Q: What chemical problem does this site pose?

A: The target is large ribosomal subunit protein eL30 from an unclassified Candidatus Bathyarchaeota archaeon. Its site mixes lysines, glutamates and hydrophobic side chains across helices and a C-terminal tail, so a binder must cover greasy patches without stranding charges. All structures here are modelled, and every verdict on binding is a prediction from them rather than a measurement.

Q: The target sequence is: MDVDKAIATAVRTGKVMFGSNSALQSARTGRAKMIIVASNCPERIRKDIEYYCKLSKVPLLVYKGSSVDLAAVCGKPFLVAALTIRDPGDSDILKLAENNAEEIQGGAS

The starting nanobody, numbered sequentially along its chain, is: EVQLVESGGGLVQTGDSLRLSCAASGSSGPLLQQAWFRQAPGKQRELVARVYLSGTLEYADFAKVRFTISRDTAKQTVYLQMSSLRPEDTAVYYCAVKQGTTNYWGQGTQVTVSS

Modelled complex:
């Protein structure tokens, strides 16, 4: 999967919010399908987002590039330390959550 | 913790249709998978169909033509439309979902197809 293309497509065709504050709020409420943080997202902010994503079960992706790189991918003139995917639109970005999860198996328990 | 409520099972005749429903409650976070399994007497529980968070669908070979999985993500409800039912479809049908790393299962609903 081309992660950059998937992010760009989600921004173009989906519902995406930008910024660490909106990402934190979405992580707290669980009203997001995925949250993405840049590799240089400030540690305190990243740890808070991680904590709430774990509690709310929202998938979290750490983007390998910086906030400058992520901004370029999103086509935005401002730095993007974090973004929130509410709706992927035509993007395959949510397949990353699918690929990291074990399939439900038919056994009991 | 997610709780699952299944409905729609029953006794029908060969060739009939049924729609199963499974509503998830108890948590607002996204469901990574929603699935239907079935278990006929004396057999292992087997996949019927699943849908991933991404919308990707997977069907068992026996279900590809006659069954359709769908969902209402706003209601966190998954459906199984079963058409052209046959006696060999007789089984307990189970709803299953994955949230985070945890799988949750419904109690099952009996589907019986008479000849």
């Amino acid at each position: 999967m081309d992660v950059d293309k998937a992010i760009a497509t989600a921004v173009r065709t989906g519902k995406v919010m930008f910024g660490s504050n909106s990402a934190l709020q979405s992580a707290r409420t669980g009203r997001a399908k995925m949250i993405i943080v840049a590799s240089n997202c400030p540690e305190r902010i990243r740890k808070d987002i991680e904590y709430y994503c774990k509690l709310s079960k929202v998938p979290l992706l750490v983007y390998k590039g910086s906030s400058v790189d992520l901004a370029a991918v999103c086509g935005k003139p401002f730095l993007v330390a974090a973004l929130t995917i509410r709706d992927p639109g035509d993007s395959d970005i949510l397949k990353l959550a699918e690929n990291n999860a074990e399939e439900i198996q038919g056994g009991a328990s | 913790e997610v709780q699952l409520v299944e409905s729609g099972g029953g006794l029908v005749q060969t060739g009939d249709s049924l729609r199963l429903s499974c509503a998830a409650s108890g948590s607002s976070g996204p469901l990574l998978q929603q699935a239907w399994f079935r278990q006929a007497p004396g057999k292992q529980r087997e996949l019927v169909a699943r849908v991933y968070l991404s919308g990707t669908l997977e069907y068992a070979d026996f279900a590809k033509v006659r069954f359709t999985i769908s969902r209402d993500t706003a209601k966190q409800t998954v459906y199984l439309q079963m058409s052209s039912l046959r006696p060999e479809d007789t089984a307990v049908y189970y709803c299953a979902v994955k949230q985070g790393t945890t799988n949750y299962w419904g109690q099952g609903t009996q589907v019986t197809v008479s000849s």

How do they meet?

A: The binder's Gln33, Phe37, Ala96, Lys98, Asn103 and Trp105 surround Ile104 in the target's tail. CDR2 faces the target's Leu94, Lys95, Glu98 and Glu103, while CDR1 and CDR3 reach its Lys57. Each round tests one substitution in the binder against the baseline, the best design so far.

Q: Briefly, what does tyrosine 52 to methionine do to binding?

A: It improves predicted binding and joins the baseline. In CDR2, Tyr52 packs against the target's Glu98 and Glu103 and hydrogen-bonds to Glu103. Methionine keeps only the Glu98 contact. Lost contacts don't explain a gain, though a flexible side chain may fit more easily than a rigid ring.

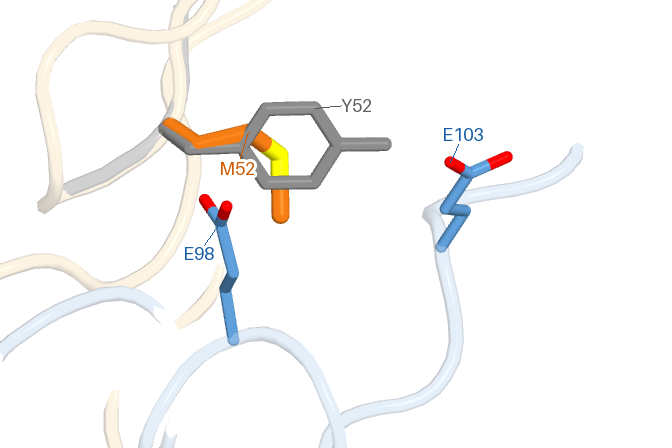
Tyrosine 52 to methionine beside target Glu98 and Glu103, with the old side chain gray, the new one orange and target residues blue. In every panel, a dashed line is a polar contact in that particular model; only those that persist from model to model count as bonds in the text.

Q: Which direction does binding move with asparagine 103 to arginine?

A: Sharply downward, in the prediction. The binder's Asn103, in CDR3, rests against target Ile104, and with arginine no reliable complex emerges. A long, positively charged side chain may be hard to accommodate beside that hydrophobic residue.

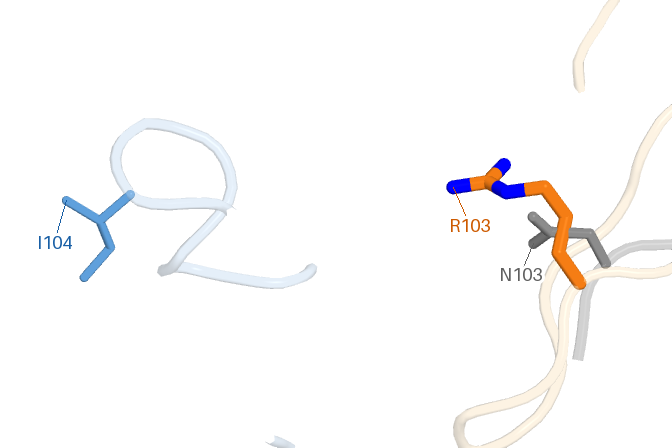
Asparagine 103 to arginine near target Ile104.

Q: Does glycine 100 to arginine gain or lose affinity?

A: It loses a great deal of predicted affinity. Gly100 in CDR3 only grazes target Lys57, and the variant has no trustworthy placement. Arginine may restrict a loop that needs glycine's freedom, and it brings positive charge toward a lysine.

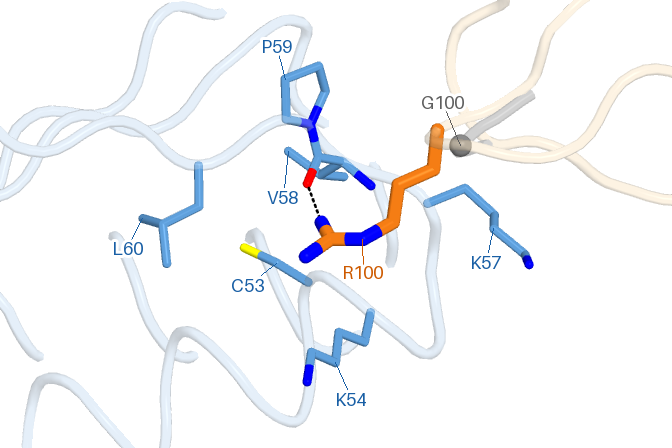
Glycine 100 to arginine near target Lys54, Lys57 and Val58.

Q: What would you expect from glycine 29 to glutamine?

A: Probably much weaker binding. Gly29 in CDR1 lies lightly against the target's Gly30 and Ser56, and with glutamine the model cannot settle on a binding mode. The loop may lack room for a side chain or need a bend that favors glycine.

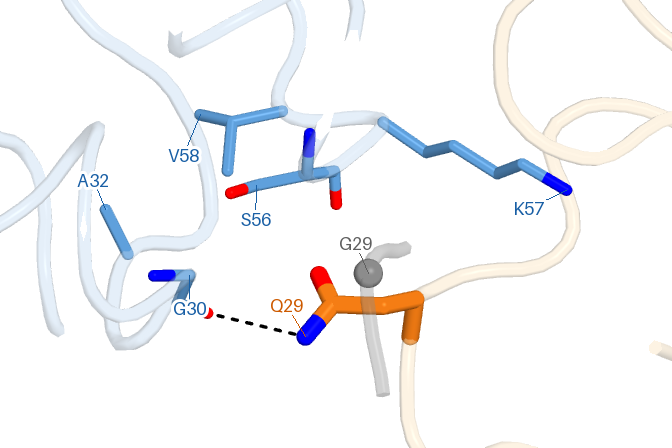
Glycine 29 to glutamine near target Gly30, Ser56 and Lys57.

Q: Would leucine 53 to isoleucine bind better or worse than the baseline?

A: Better, as modelled, so Ile53 is carried forward with Met52. Both side chains give CDR2 a hydrophobic contact with target Leu94, but the binder's Thr56 now gains a hydrogen bond to target Lys95. Branching closer to the backbone may subtly reposition the loop.

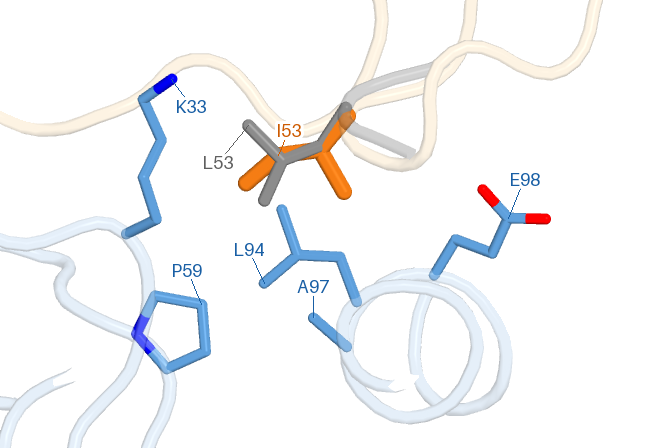
Leucine 53 to isoleucine near target Leu94, Ala97 and Glu98.

Q: Is proline 30 to leucine better, worse or the same?

A: Far worse, by prediction. Pro30 in CDR1 sits against the target's Lys57 and Val58, whereas the leucine variant finds no convincing pose. Leucine is also hydrophobic, so proline's compact shape or its restraint on the backbone may be what matters.

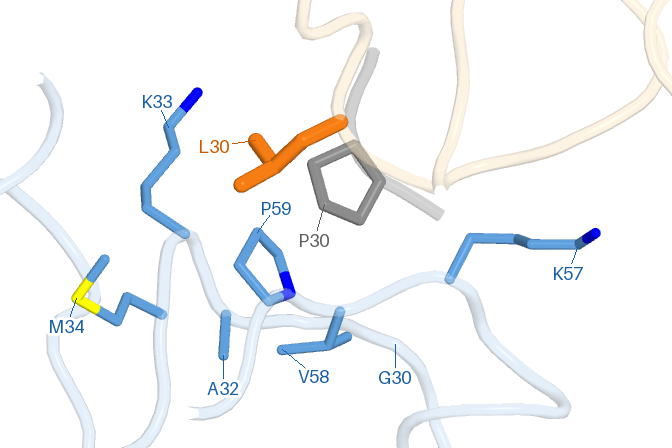
Proline 30 to leucine near target Lys33, Lys57 and Val58.

Q: In short, how does arginine 50 to isoleucine affect binding?

A: It has essentially no predicted effect, and the baseline keeps arginine. Arg50 in CDR2 packs against target Glu103, forms a salt bridge with it and hydrogen-bonds to the backbone of target Ile104. Isoleucine retains only the packing, while the binder's Met52 also reaches Glu103. That added contact may offset the lost polar bonds.

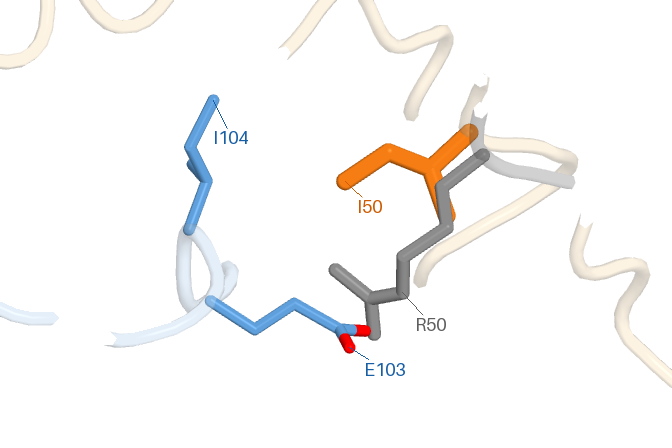
Arginine 50 to isoleucine beside target Glu103 and Ile104.

Q: Which way does proline 30 to aspartate move binding?

A: Steeply downward, the model says. Proline's fit against target Lys57 and Val58 gives way to an uncertain pose. Aspartate could in principle pair with the lysine, but that apparently cannot replace the ring.

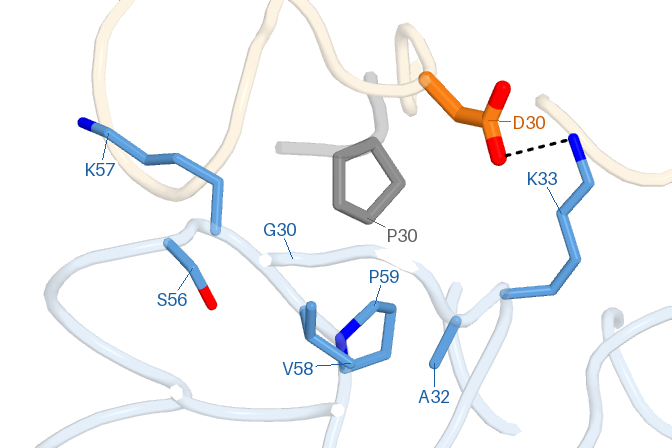
Proline 30 to aspartate near target Lys33, Lys57 and Val58.

Q: Is affinity gained or lost with leucine 32 to phenylalanine?

A: Much of it is lost, as computed. Leu32 in CDR1 just brushes the target's Pro59, Ala97 and Ala101. Phenylalanine presses more fully on Pro59 and Ala101, but the binder's Ile53 loses contact with target Leu94. The ring may fill one gap at the cost of nudging CDR2 away.

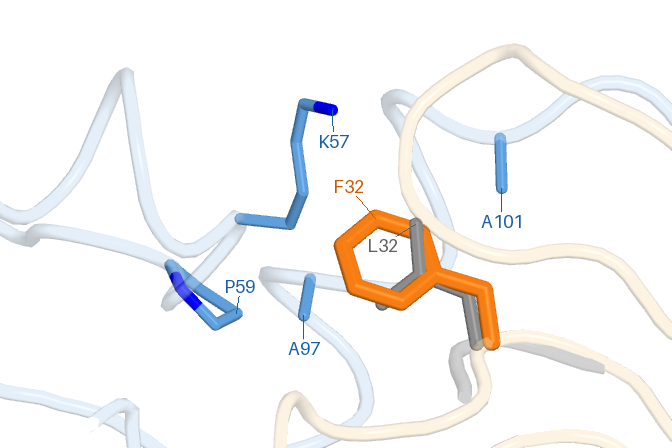
Leucine 32 to phenylalanine among target Pro59, Ala97 and Ala101.

Q: What would you expect from glycine 100 to arginine now that the baseline carries Ile53?

A: Probably far weaker binding again. This time there is a pose: where glycine skims target Lys57, arginine lies against the target's Lys54 and Lys57 and hydrogen-bonds to its Val58 backbone. The binder's Ser54 also gains a backbone hydrogen bond to target Glu98. These additions don't explain the loss, but charge repulsion or loop strain could.

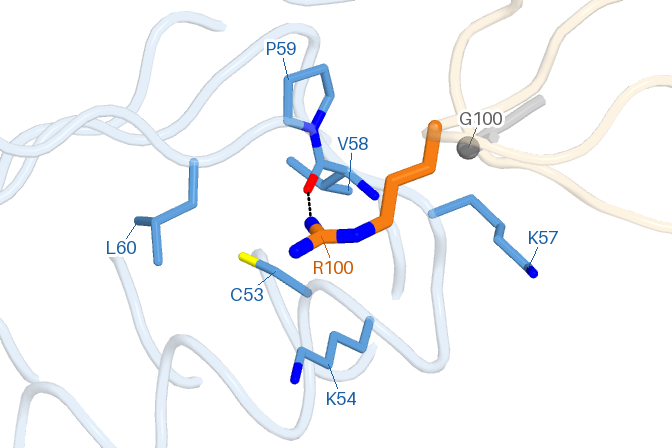
Glycine 100 to arginine beside target Lys54, Lys57 and Val58.

Q: Would serine 28 to tyrosine bind better or worse?

A: Worse than the baseline, in the model. Ser28 in CDR1 hydrogen-bonds to the backbone of target Thr29, while tyrosine makes only glancing contact with the target's Thr29 and Gly30. Its hydroxyl probably sits too far out to replace serine's.

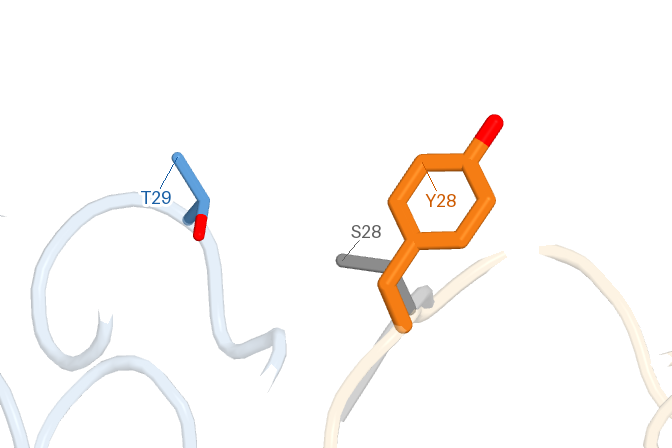
Serine 28 to tyrosine near target Thr29.

Q: Does proline 30 to valine come out better, worse or the same?

A: Much worse, according to the prediction, with no dependable pose to replace proline's contacts with target Lys57 and Val58. Valine is close to proline in size, so together with leucine and aspartate it suggests that the ring's hold on CDR1 is the important feature.

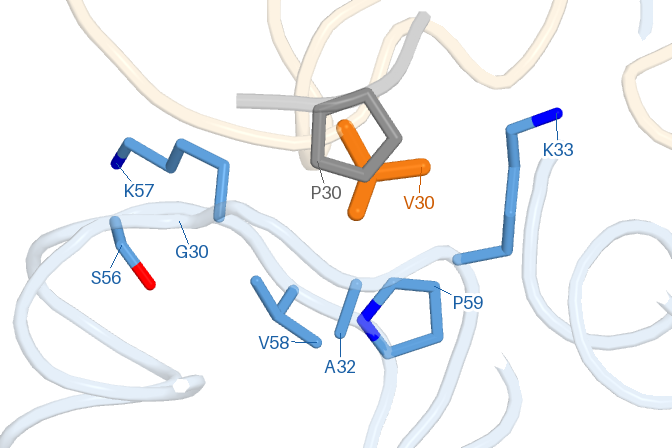
Proline 30 to valine, laid onto the earlier design's pose, near target Lys57 and Val58.

Q: Briefly, asparagine 103 to aspartate and binding?

A: No appreciable effect is predicted, so asparagine stays. Aspartate packs against target Ile104 just as asparagine does, and the binder's Leu32 gains contact with target Ala101. This CDR3 position evidently tolerates a short acid, so arginine's difficulty is probably its length or positive sign rather than charge as such.

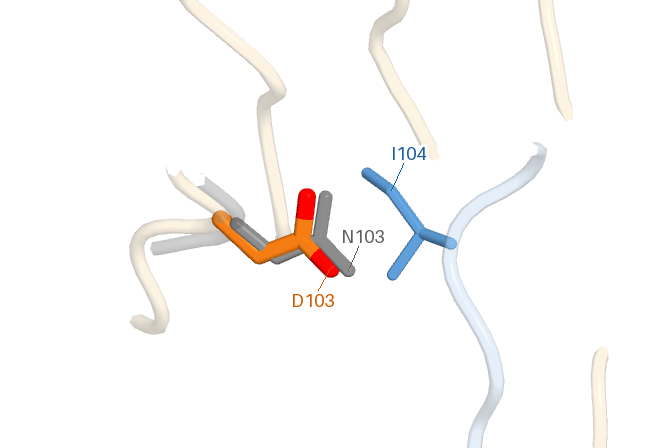
Asparagine 103 to aspartate beside target Ile104.

Q: Where does binding go with arginine 50 to glycine?

A: Downward, as modelled. Glycine makes no lasting contact with the target, giving up arginine's bonds to Glu103 and Ile104 and its packing on Glu103. Since isoleucine holds level without those bonds, the position seems to need enough bulk to reach the target more than it needs a charge.

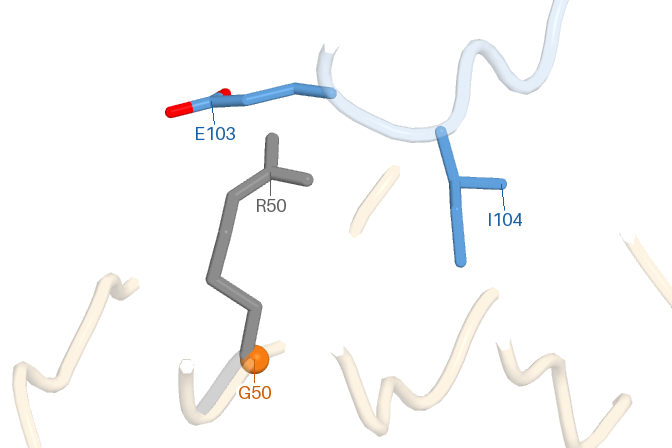
Arginine 50 to glycine near target Glu103 and Ile104.

Q: Does leucine 32 to isoleucine gain or lose affinity?

A: Neither; predicted affinity is about conserved, and leucine remains. Light contacts with the target's Pro59, Ala97 and Ala101 are exchanged for packing against its Glu98, while the binder's Gln33 loses a hydrogen bond to the backbone of target Glu102. The gain and losses may roughly cancel.

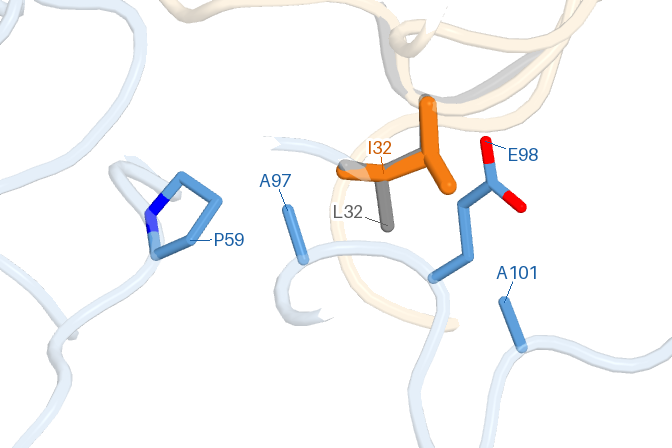
Leucine 32 to isoleucine among target Pro59, Ala97, Glu98 and Ala101.

Q: What should threonine 56 to leucine do to binding strength?

A: It is expected to weaken it greatly. Thr56 in CDR2 hydrogen-bonds to target Lys95, whereas leucine has no hydroxyl and scarcely reaches target Glu98. This charged stretch of helix seems to prefer a small polar partner.

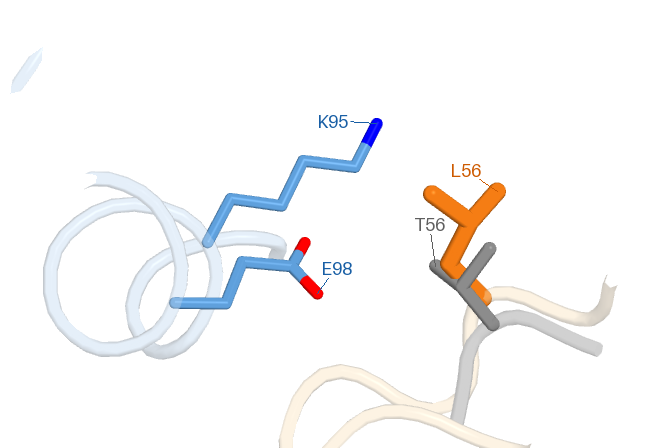
Threonine 56 to leucine near target Lys95 and Glu98.

Q: Would serine 54 to glycine bind better or worse?

A: Better, by prediction, and Gly54 enters the baseline. Ser54 in CDR2 packs against the target's Leu94 and Lys95 and hydrogen-bonds to its Glu98. Glycine bonds to Lys95 and Glu98 through its backbone, and the binder's Gly55 adds another backbone bond to Glu98. The binder's Ile53 shifts from target Leu94 to Ala97, its Leu32 settles against target Ala101, and its Lys98 loses a hydrogen bond to the backbone of target Glu102. Removing the side chain probably lets the turn nestle closer to the helix.

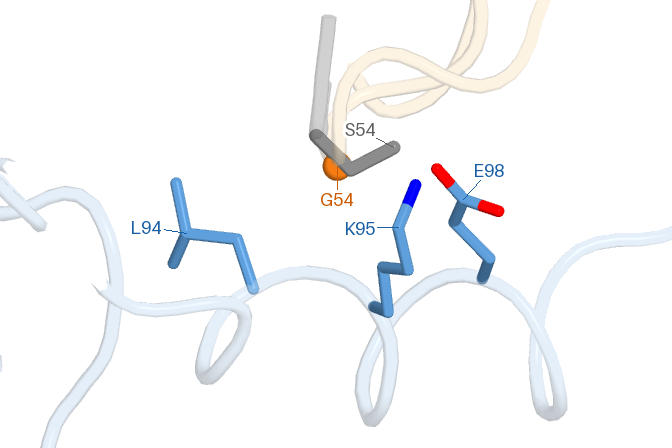
Serine 54 to glycine beside target Leu94, Lys95 and Glu98.

Q: Is leucine 32 to proline better, worse or the same?

A: Far worse, as computed. Leucine's packing against target Ala101 dwindles to a faint touch. The binder's Ser28 loses its bond to target Thr29, and its Pro30 moves from target Lys57 and Val58 to Pro59. Although the binder's Ile53 picks up target Glu98, the extra proline appears to bend CDR1 out of position.

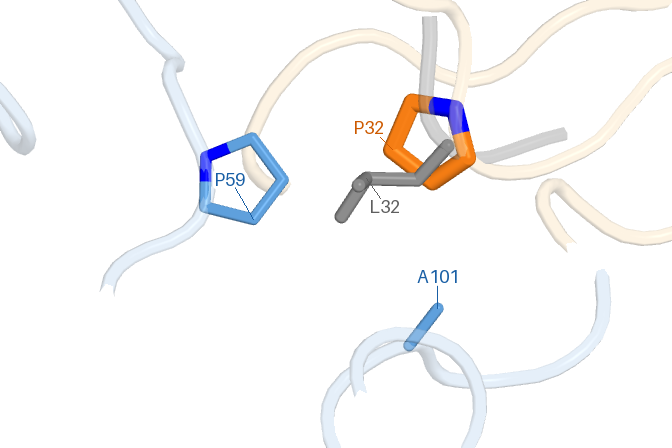
Leucine 32 to proline near target Pro59 and Ala101.

Q: Which design is best overall?

A: The one combining tyrosine 52 to methionine, leucine 53 to isoleucine and serine 54 to glycine, all in CDR2. Its interface is confidently modelled, and its predicted binding is far better than the starting design's.

Its sequence is: EVQLVESGGGLVQTGDSLRLSCAASGSSGPLLQQAWFRQAPGKQRELVARVMIGGTLEYADFAKVRFTISRDTAKQTVYLQMSSLRPEDTAVYYCAVKQGTTNYWGQGTQVTVSS

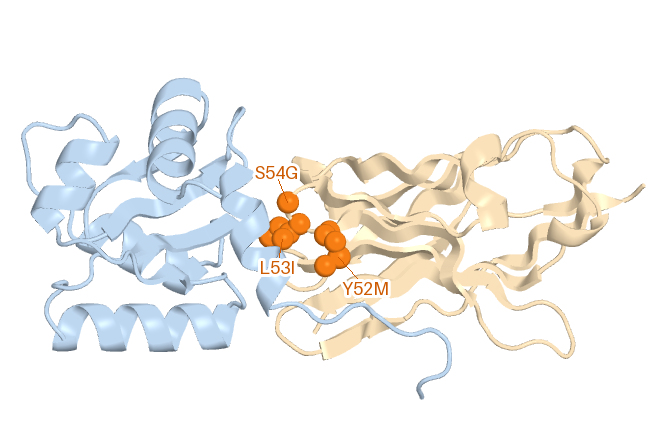
The whole final complex, with the target pale blue, the binder pale orange and side chains that differ from the start as orange spheres.

Q: What does this target want from a binder?

A: The predictions favor a close-fitting CDR2 against the target helix bearing Lys95 and Glu98: flexible methionine at binder position 52, branched isoleucine at 53, glycine at 54 to bring backbone hydrogen bonds into play, and polar threonine at 56. Position 50 needs a side chain that reaches target Glu103, and either arginine or isoleucine serves.

In CDR1 they favor Ser28 for its bond to target Thr29, Gly29 and Pro30 to shape the loop beside target Lys57 and Val58, and leucine or isoleucine at 32. In CDR3 they favor Gly100, with asparagine or aspartate at 103. The binder's Gln33, Phe37, Ala96, Lys98 and Trp105 still enclose target Ile104, though no round tests them.

The predictions argue against replacing Pro30, adding bulk at binder positions 28 or 29, putting phenylalanine or proline at 32, emptying 50, making 56 hydrophobic, or placing arginine at 100 or 103. In these models, preserving loop shape appears to count for more than adding contacts.